# Modelled Edits to an Antibody Fv Against an Archaeal SHSP Domain-Containing Protein

The target was an SHSP domain-containing protein from Archaea; the sequence shown may be one domain of it.

Target: MEPLTHVEEIEDSIIIYVDLPFVRKEDISIYLRGRLLEISAVTKVSVEKFNFGVFHRREEMKKFRKVFSLPYEVEPHSAKAKYQNGILKITLKKKVKREEIKVR

Starting antibody Fv, the first template, with each chain numbered sequentially: VH: EVQLVQSGPEVKKPGASIKVSCRASGYTFNDHDITWVRQAPGQGLEWMGWINPDLGFTNSAQKFQGRVTMTTDTSTSTAYMEVRSLRSDDTAVYYCARIDLDPLSEDQSSYWGQGTLVTVSS VL: DIVMTQSPLSLPVTLGQPASISCRSSRGVVDSEGNTYLNWFQQRPGQSPRRLIHNASNRDSGVPDRFSGSGSRTDFTLKISRVEAEDVGVYYCMQSLEARYTFGQGTKVEIK

Both the complexes and the binding outcomes reported here were computed from models of target and binder together; none was measured.

1. The first mutant carried two edits, heavy-chain D54L and light-chain E33D, and ranked about level with the template, which was kept. Heavy-chain Asp54, in CDR-H2, had formed a salt bridge with target Lys66; Leu54 instead packed against target Thr5 and Phe68. Light-chain Glu33, in CDR-L1, had only grazed target Leu32 and Arg33, and Asp33 did little more. Heavy-chain Asp102 gained packing on target Val67, while heavy-chain Phe57 lost its contact with target Ile14. The likely reading is an even trade of a charge pair for greasy contact.

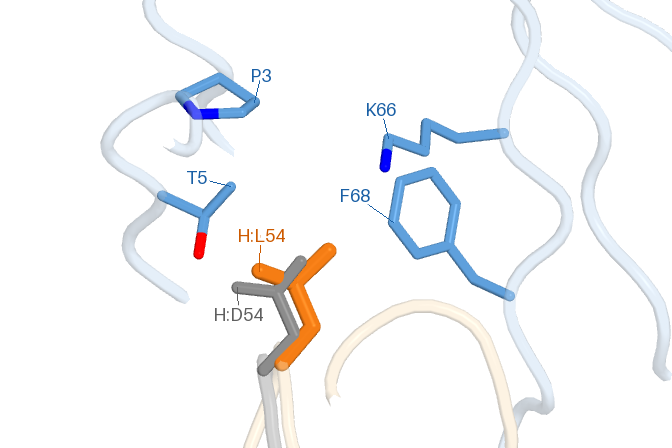
Close-up of heavy-chain D54L with target Pro3, Thr5, Lys66 and Phe68; the old side chain is gray, the new one orange and the target residues blue. These views use one predicted model apiece and draw its polar contacts as dashes; only those that persist from model to model count as bonds in the text.

2. Heavy-chain D54Q was combined with heavy-chain D102E in CDR-H3. This mutant ranked lower than the template, which stayed in place. Asp54 had paired with target Lys66 and Asp102 with target Arg65, both through salt bridges. Neither new side chain was placed with confidence. Gln54 has no charge to offer Lys66, which may have contributed, but Glu102 kept its charge, and the pair cannot be separated.

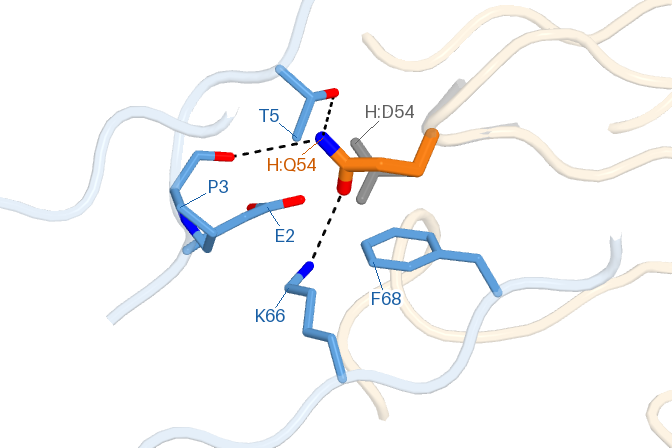
Close-up of heavy-chain D54Q with target Glu2, Pro3, Thr5, Lys66 and Phe68.

3. The next mutant joined heavy-chain F57M, in CDR-H2, to light-chain Y37V, in CDR-L1. By the model it was less likely to bind than the template, which was retained. Phe57 had packed on target Val7, Ile14, Leu70 and Pro71, and Tyr37 on target Leu36. The model gave no reliable position for either replacement. Both edits removed an aromatic ring from a packed site, a plausible cause, though the share owed to each is unknown.

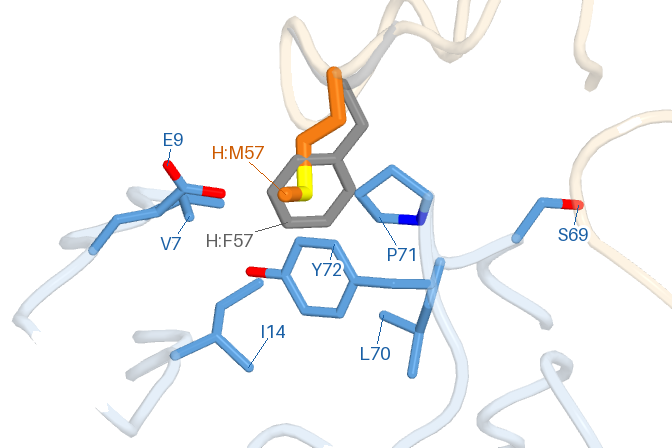
Close-up of heavy-chain F57M with target Val7, Glu9, Ile14, Ser69, Leu70, Pro71 and Tyr72.

4. Heavy-chain N59Y, in CDR-H2, and heavy-chain D102W were made together, and the mutant underperformed the template in silico. The template was unchanged. The Asn59 side chain had hydrogen-bonded to the backbone of target Pro71, and Asp102 had held its salt bridge with target Arg65. The poses of Tyr59 and Trp102 were both uncertain. Trp102 cannot replace the lost negative charge beside an arginine, which may account for part of the drop; the effect of Tyr59 remains unresolved.

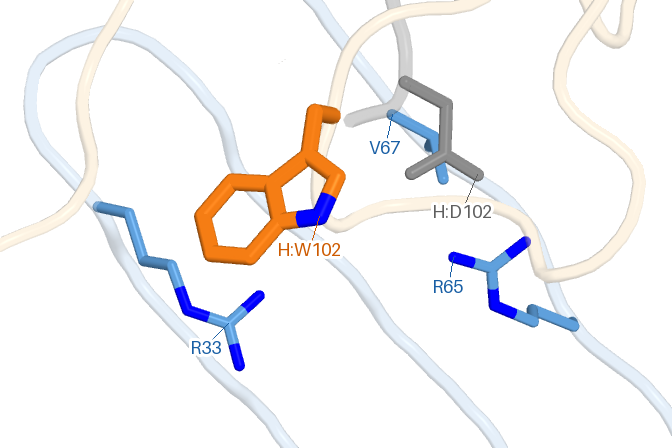
Close-up of heavy-chain D102W with target Arg33, Arg65 and Val67.

5. Heavy-chain D33E, in CDR-H1, was a single edit, and it was expected to hurt binding. The template therefore stood. Asp33 had hydrogen-bonded to target Ser69, whereas Glu33 had no dependable modelled position. Because the acid group was preserved, charge alone does not explain the result; the longer side chain may simply have fitted this spot less well.

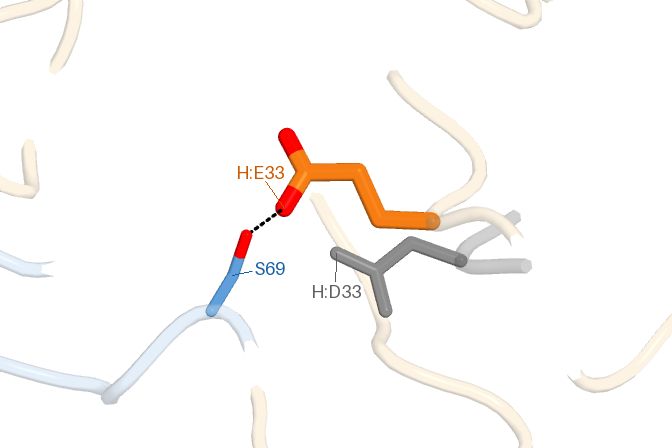
Close-up of heavy-chain D33E with target Ser69.

6. This mutant paired heavy-chain D54W with heavy-chain E106D, in CDR-H3. It ranked far higher than the template and replaced it. Asp54 had made a salt bridge with target Lys66; Trp54 packed across target Thr5, Val18, Phe64, Lys66 and Phe68. Residue 106 had no steady target contact before or after. Heavy-chain Phe57 also gained packing on target Phe68, and Asp102 on target Val67, while light-chain Tyr101 lost a hydrogen bond to target Arg35. The broad aromatic surface of Trp54 is the likelier source of the gain, but this mutant alone cannot exclude a contribution from E106D.

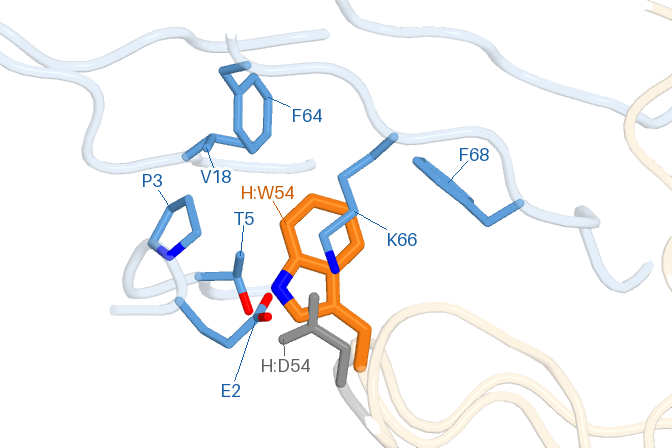
Close-up of heavy-chain D54W with target Glu2, Pro3, Thr5, Val18, Phe64, Lys66 and Phe68.

7. On the new template, heavy-chain D31N, in CDR-H1, was tried with heavy-chain F57Y. The mutant fell far below the template in the predicted ranking and was not carried forward. Asp31 had formed a salt bridge with target Lys66, despite lying near the like charge of target Glu2. Phe57 had packed on target Val7, Ile14, Ile16, Phe68, Leu70 and Pro71. Neither replacement was confidently placed. Losing the charge at 31 and adding a polar hydroxyl in a greasy pocket could each have hurt; the data do not say which dominated.

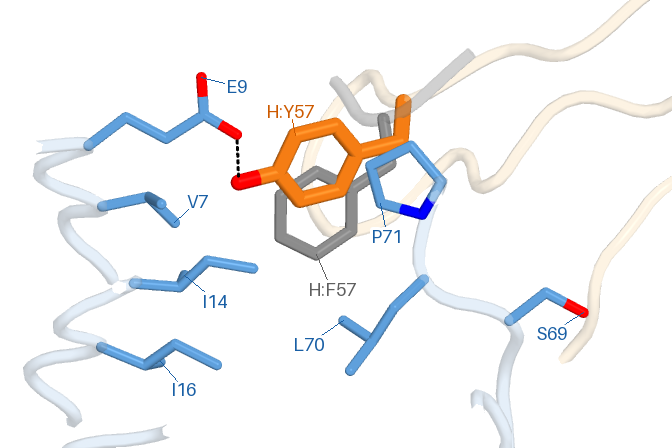
Close-up of heavy-chain F57Y with target Val7, Glu9, Ile14, Ile16, Ser69, Leu70 and Pro71.

8. Heavy-chain F57W came with heavy-chain L101F, in CDR-H3. Far less likely to bind than the template, by the model, this mutant was dropped. Phe57 had filled the same hydrophobic site as before, while Leu101 had only a marginal contact with target Leu36. The new side chains lacked confident poses. Trp57 remains aromatic and hydrophobic, so its extra bulk may be the problem, although L101F could also have played a part.

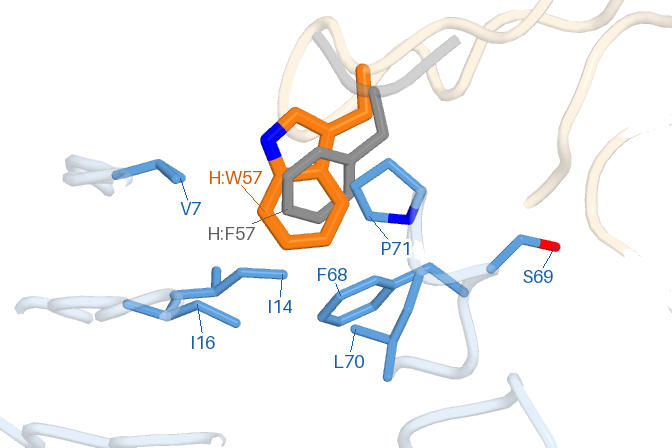
Close-up of heavy-chain F57W with target Val7, Ile14, Ile16, Phe68, Ser69, Leu70 and Pro71.

9. Heavy-chain D33H was tested alone and underperformed the template in silico by a wide margin, leaving the template as it was. The hydrogen bond from Asp33 to target Ser69 was again the contact at stake, and His33 could not be placed reliably. Histidine is larger than aspartate and lacks its negative charge. With the earlier D33E result, this suggests that the site suits a compact acid.

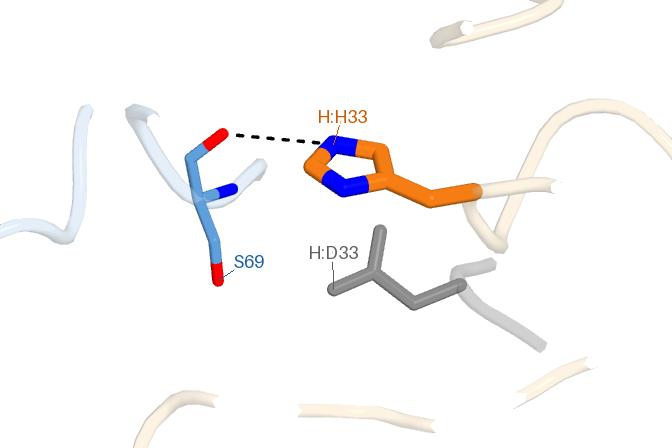
Close-up of heavy-chain D33H with target Ser69.

10. Heavy-chain N30T, in CDR-H1, was a single edit that ranked higher than the template and became the new one. Asn30 had sat at the fringe of target Glu2 and Lys66 with little contact. Thr30 hydrogen-bonded to both. Asparagine is also able to hydrogen-bond, so the gain probably reflects how the smaller, hydroxyl-bearing side chain fits here rather than polarity alone.

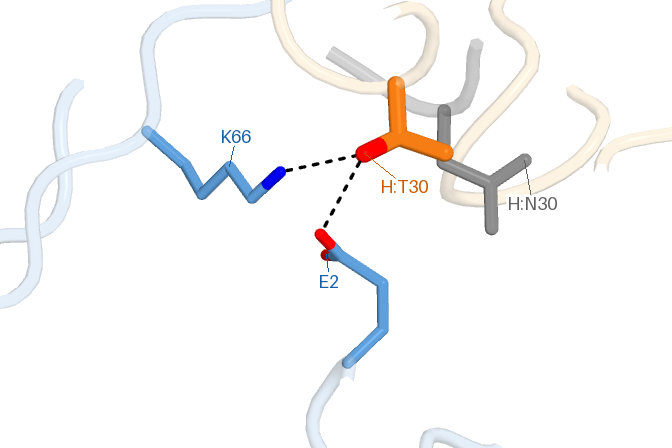
Close-up of heavy-chain N30T with target Glu2 and Lys66.

11. Light-chain E98D, in CDR-L3, made no clear difference to the predicted ranking, and the template was kept. Residue 98 used its backbone to hydrogen-bond to target Arg35, and that contact persisted after the edit. A shorter side chain with the same charge would be expected to matter little where the backbone does the work.

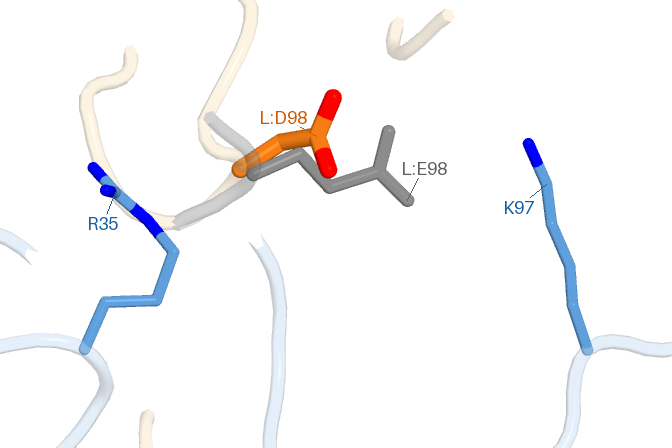
Close-up of light-chain E98D with target Arg35 and Lys97.

12. Light-chain D31N, in CDR-L1, was expected to hurt binding relative to the template, which remained in use. Asp31 had packed on target Gly34; Asn31 made only slight contact with target Arg33 and Gly34. The two side chains are similar in size, so the weaker packing and the lost negative charge near an arginine are both possible factors.

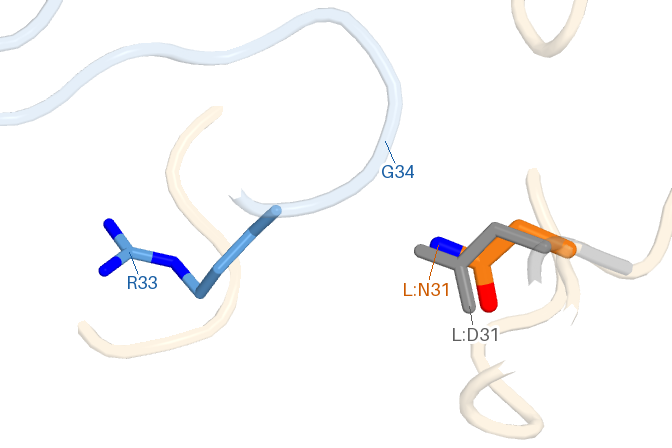
Close-up of light-chain D31N with target Arg33 and Gly34.

13. Light-chain D31G changed the same position, and the mutant outperformed the template in silico, so it was carried forward. Gly31 had no steady target contact, giving up the packing on target Gly34. Elsewhere, light-chain Glu33 gained packing on target Arg33 and a side-chain hydrogen bond to the backbone of target Gly34, and heavy-chain Pro103 also packed on Arg33. Since D31N lost the same charge and ranked lower, charge removal does not explain the gain; removing the side chain may have made room for these neighbors.

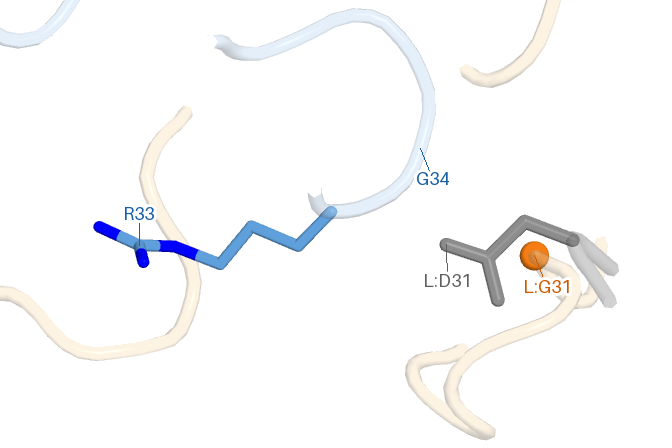
Close-up of light-chain D31G with target Arg33 and Gly34.

14. Heavy-chain F57V, tested alone, ranked far lower than the template, which was retained. Phe57 had packed on target Val7, Ile14, Ile16, Phe68, Leu70 and Pro71, but Val57 reached only Val7 and Pro71. Two contacts appeared elsewhere: a hydrogen bond from heavy-chain Trp54 to the backbone of target Pro3, and packing of light-chain Ala99 on target Pro71. They evidently did not compensate. Valine is hydrophobic but small, and probably left much of the site unfilled.

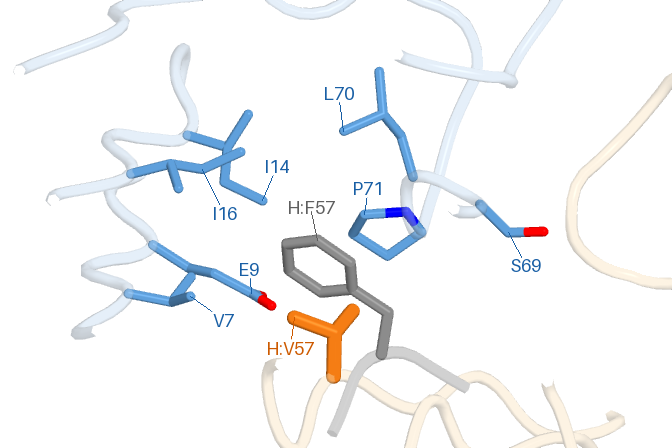
Close-up of heavy-chain F57V with target Val7, Glu9, Ile14, Ile16, Ser69, Leu70 and Pro71.

15. Heavy-chain D102H, again a single edit, was less likely to bind than the template, by the model, and was set aside. Asp102 had made salt bridges with target Arg33 and Arg65 and packed on target Leu36 and Val67. His102 kept only the Val67 packing. Heavy-chain Pro103 also lost its contact with Arg33, and light-chain Tyr37 its contact with target Gly34. Losing a negative charge between two arginines is the simplest explanation.

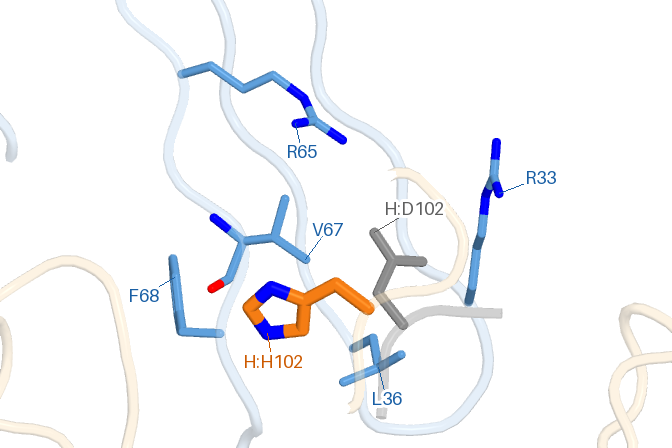
Close-up of heavy-chain D102H with target Arg33, Leu36, Arg65, Val67 and Phe68.

16. Light-chain E98D was repeated on the current template and again ranked about the same, so nothing was carried forward. This time the backbone hydrogen bond to target Arg35 was absent from the mutant's model, while the like charge near target Glu73 remained. The contacts do not explain why losing that bond cost nothing.

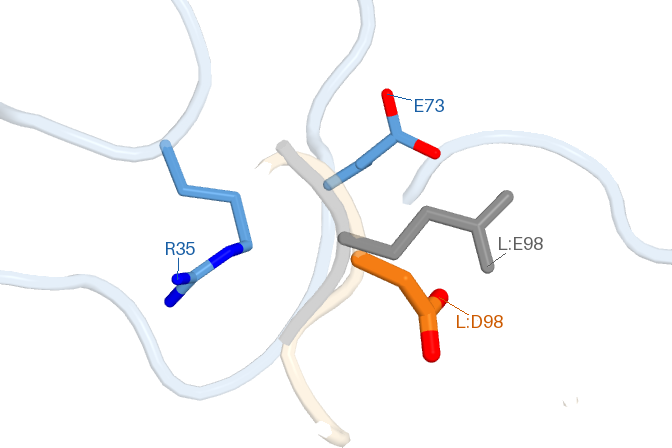
Close-up of light-chain E98D with target Arg35 and Glu73.

17. Heavy-chain W54L was made alone and ranked far lower than the template, which stayed in place. Trp54 had packed on target Thr5, Val18, Phe64, Lys66 and Phe68; Leu54 kept only Phe68. Contacts from heavy-chain Phe57 to Phe68, Asp102 to target Leu36 and Pro103 to target Arg33 also disappeared. Leucine is hydrophobic too, so the size and aromatic surface of tryptophan seem to matter here.

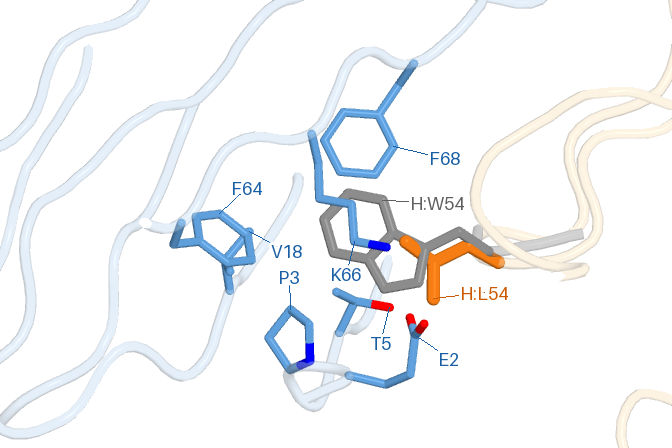
Close-up of heavy-chain W54L with target Glu2, Pro3, Thr5, Val18, Phe64, Lys66 and Phe68.

18. Light-chain E33W, a single edit, underperformed the template by a wide margin in silico, and the template was left unchanged. Glu33 had packed on target Arg33 and hydrogen-bonded through its side chain to the backbone of target Gly34. Trp33 kept the packing but not the bond. Contacts from heavy-chain Asp102 to target Leu36, heavy-chain Pro103 to Arg33 and light-chain Tyr37 to Gly34 were lost as well. A bulky, uncharged side chain probably disturbed this closely shared region.

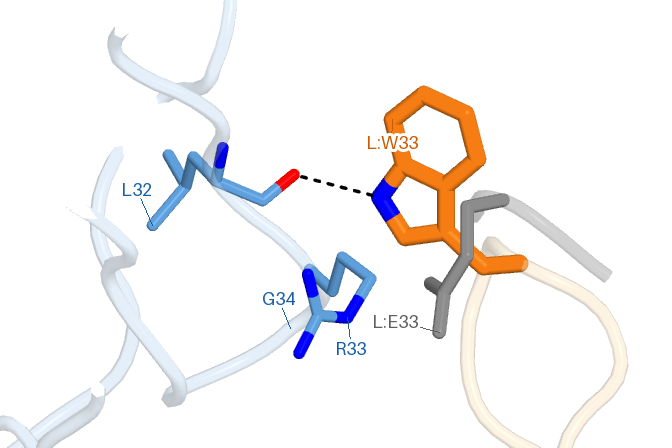
Close-up of light-chain E33W with target Leu32, Arg33 and Gly34.

The best-ranked design overall was the template set by light-chain D31G, which also carried heavy-chain N30T, D54W and E106D. It ranked far higher than the starting antibody, with moderate confidence in its modelled interface.

Final antibody Fv: VH: EVQLVQSGPEVKKPGASIKVSCRASGYTFTDHDITWVRQAPGQGLEWMGWINPWLGFTNSAQKFQGRVTMTTDTSTSTAYMEVRSLRSDDTAVYYCARIDLDPLSDDQSSYWGQGTLVTVSS VL: DIVMTQSPLSLPVTLGQPASISCRSSRGVVGSEGNTYLNWFQQRPGQSPRRLIHNASNRDSGVPDRFSGSGSRTDFTLKISRVEAEDVGVYYCMQSLEARYTFGQGTKVEIK

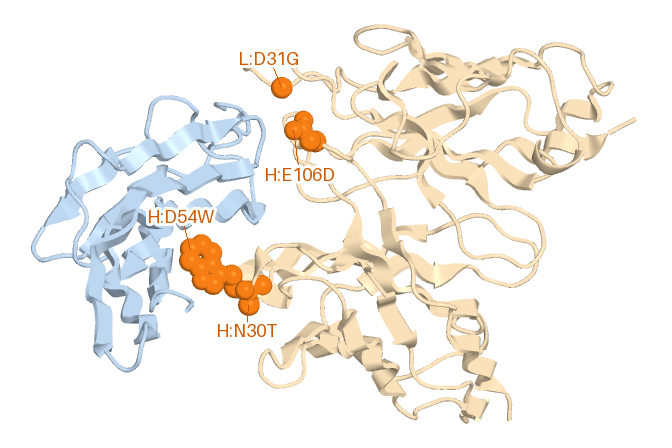
The whole final complex, with the target in pale blue, the binder in pale orange, and the side chains that differ from the start as orange spheres.

## What this target wants from a binder

The predictions favor a heavy-chain CDR-H2 that covers the target's hydrophobic strands with large aromatics. At position 54, tryptophan is preferred: leucine in its place ranked far lower. At 57, phenylalanine is the safest choice. Valine alone ranked far lower, and methionine, tyrosine and tryptophan also fared worse, though each was tested with a second edit.

Around the target's basic residues, the predictions favor well-placed acids. Heavy-chain Asp102 suits target Arg33 and Arg65; histidine alone was worse there, while the glutamate and tryptophan results are clouded by partner edits. Heavy-chain Asp33, beside target Ser69, should stay short and acidic, since both glutamate and histidine ranked lower. Keeping Asp31 for target Lys66 is reasonable but less certain, as its only replacement came with F57Y. Threonine at heavy-chain 30 adds polar contacts with target Glu2 and Lys66.

In light-chain CDR-L1, glycine is favored at 31 and glutamate over tryptophan at 33; bulk at 33 is best avoided. Light-chain 98 tolerates either acid. The general caution is against trading a fitted aromatic for a smaller side chain, or a paired acid for a neutral one, unless new contacts repay the loss.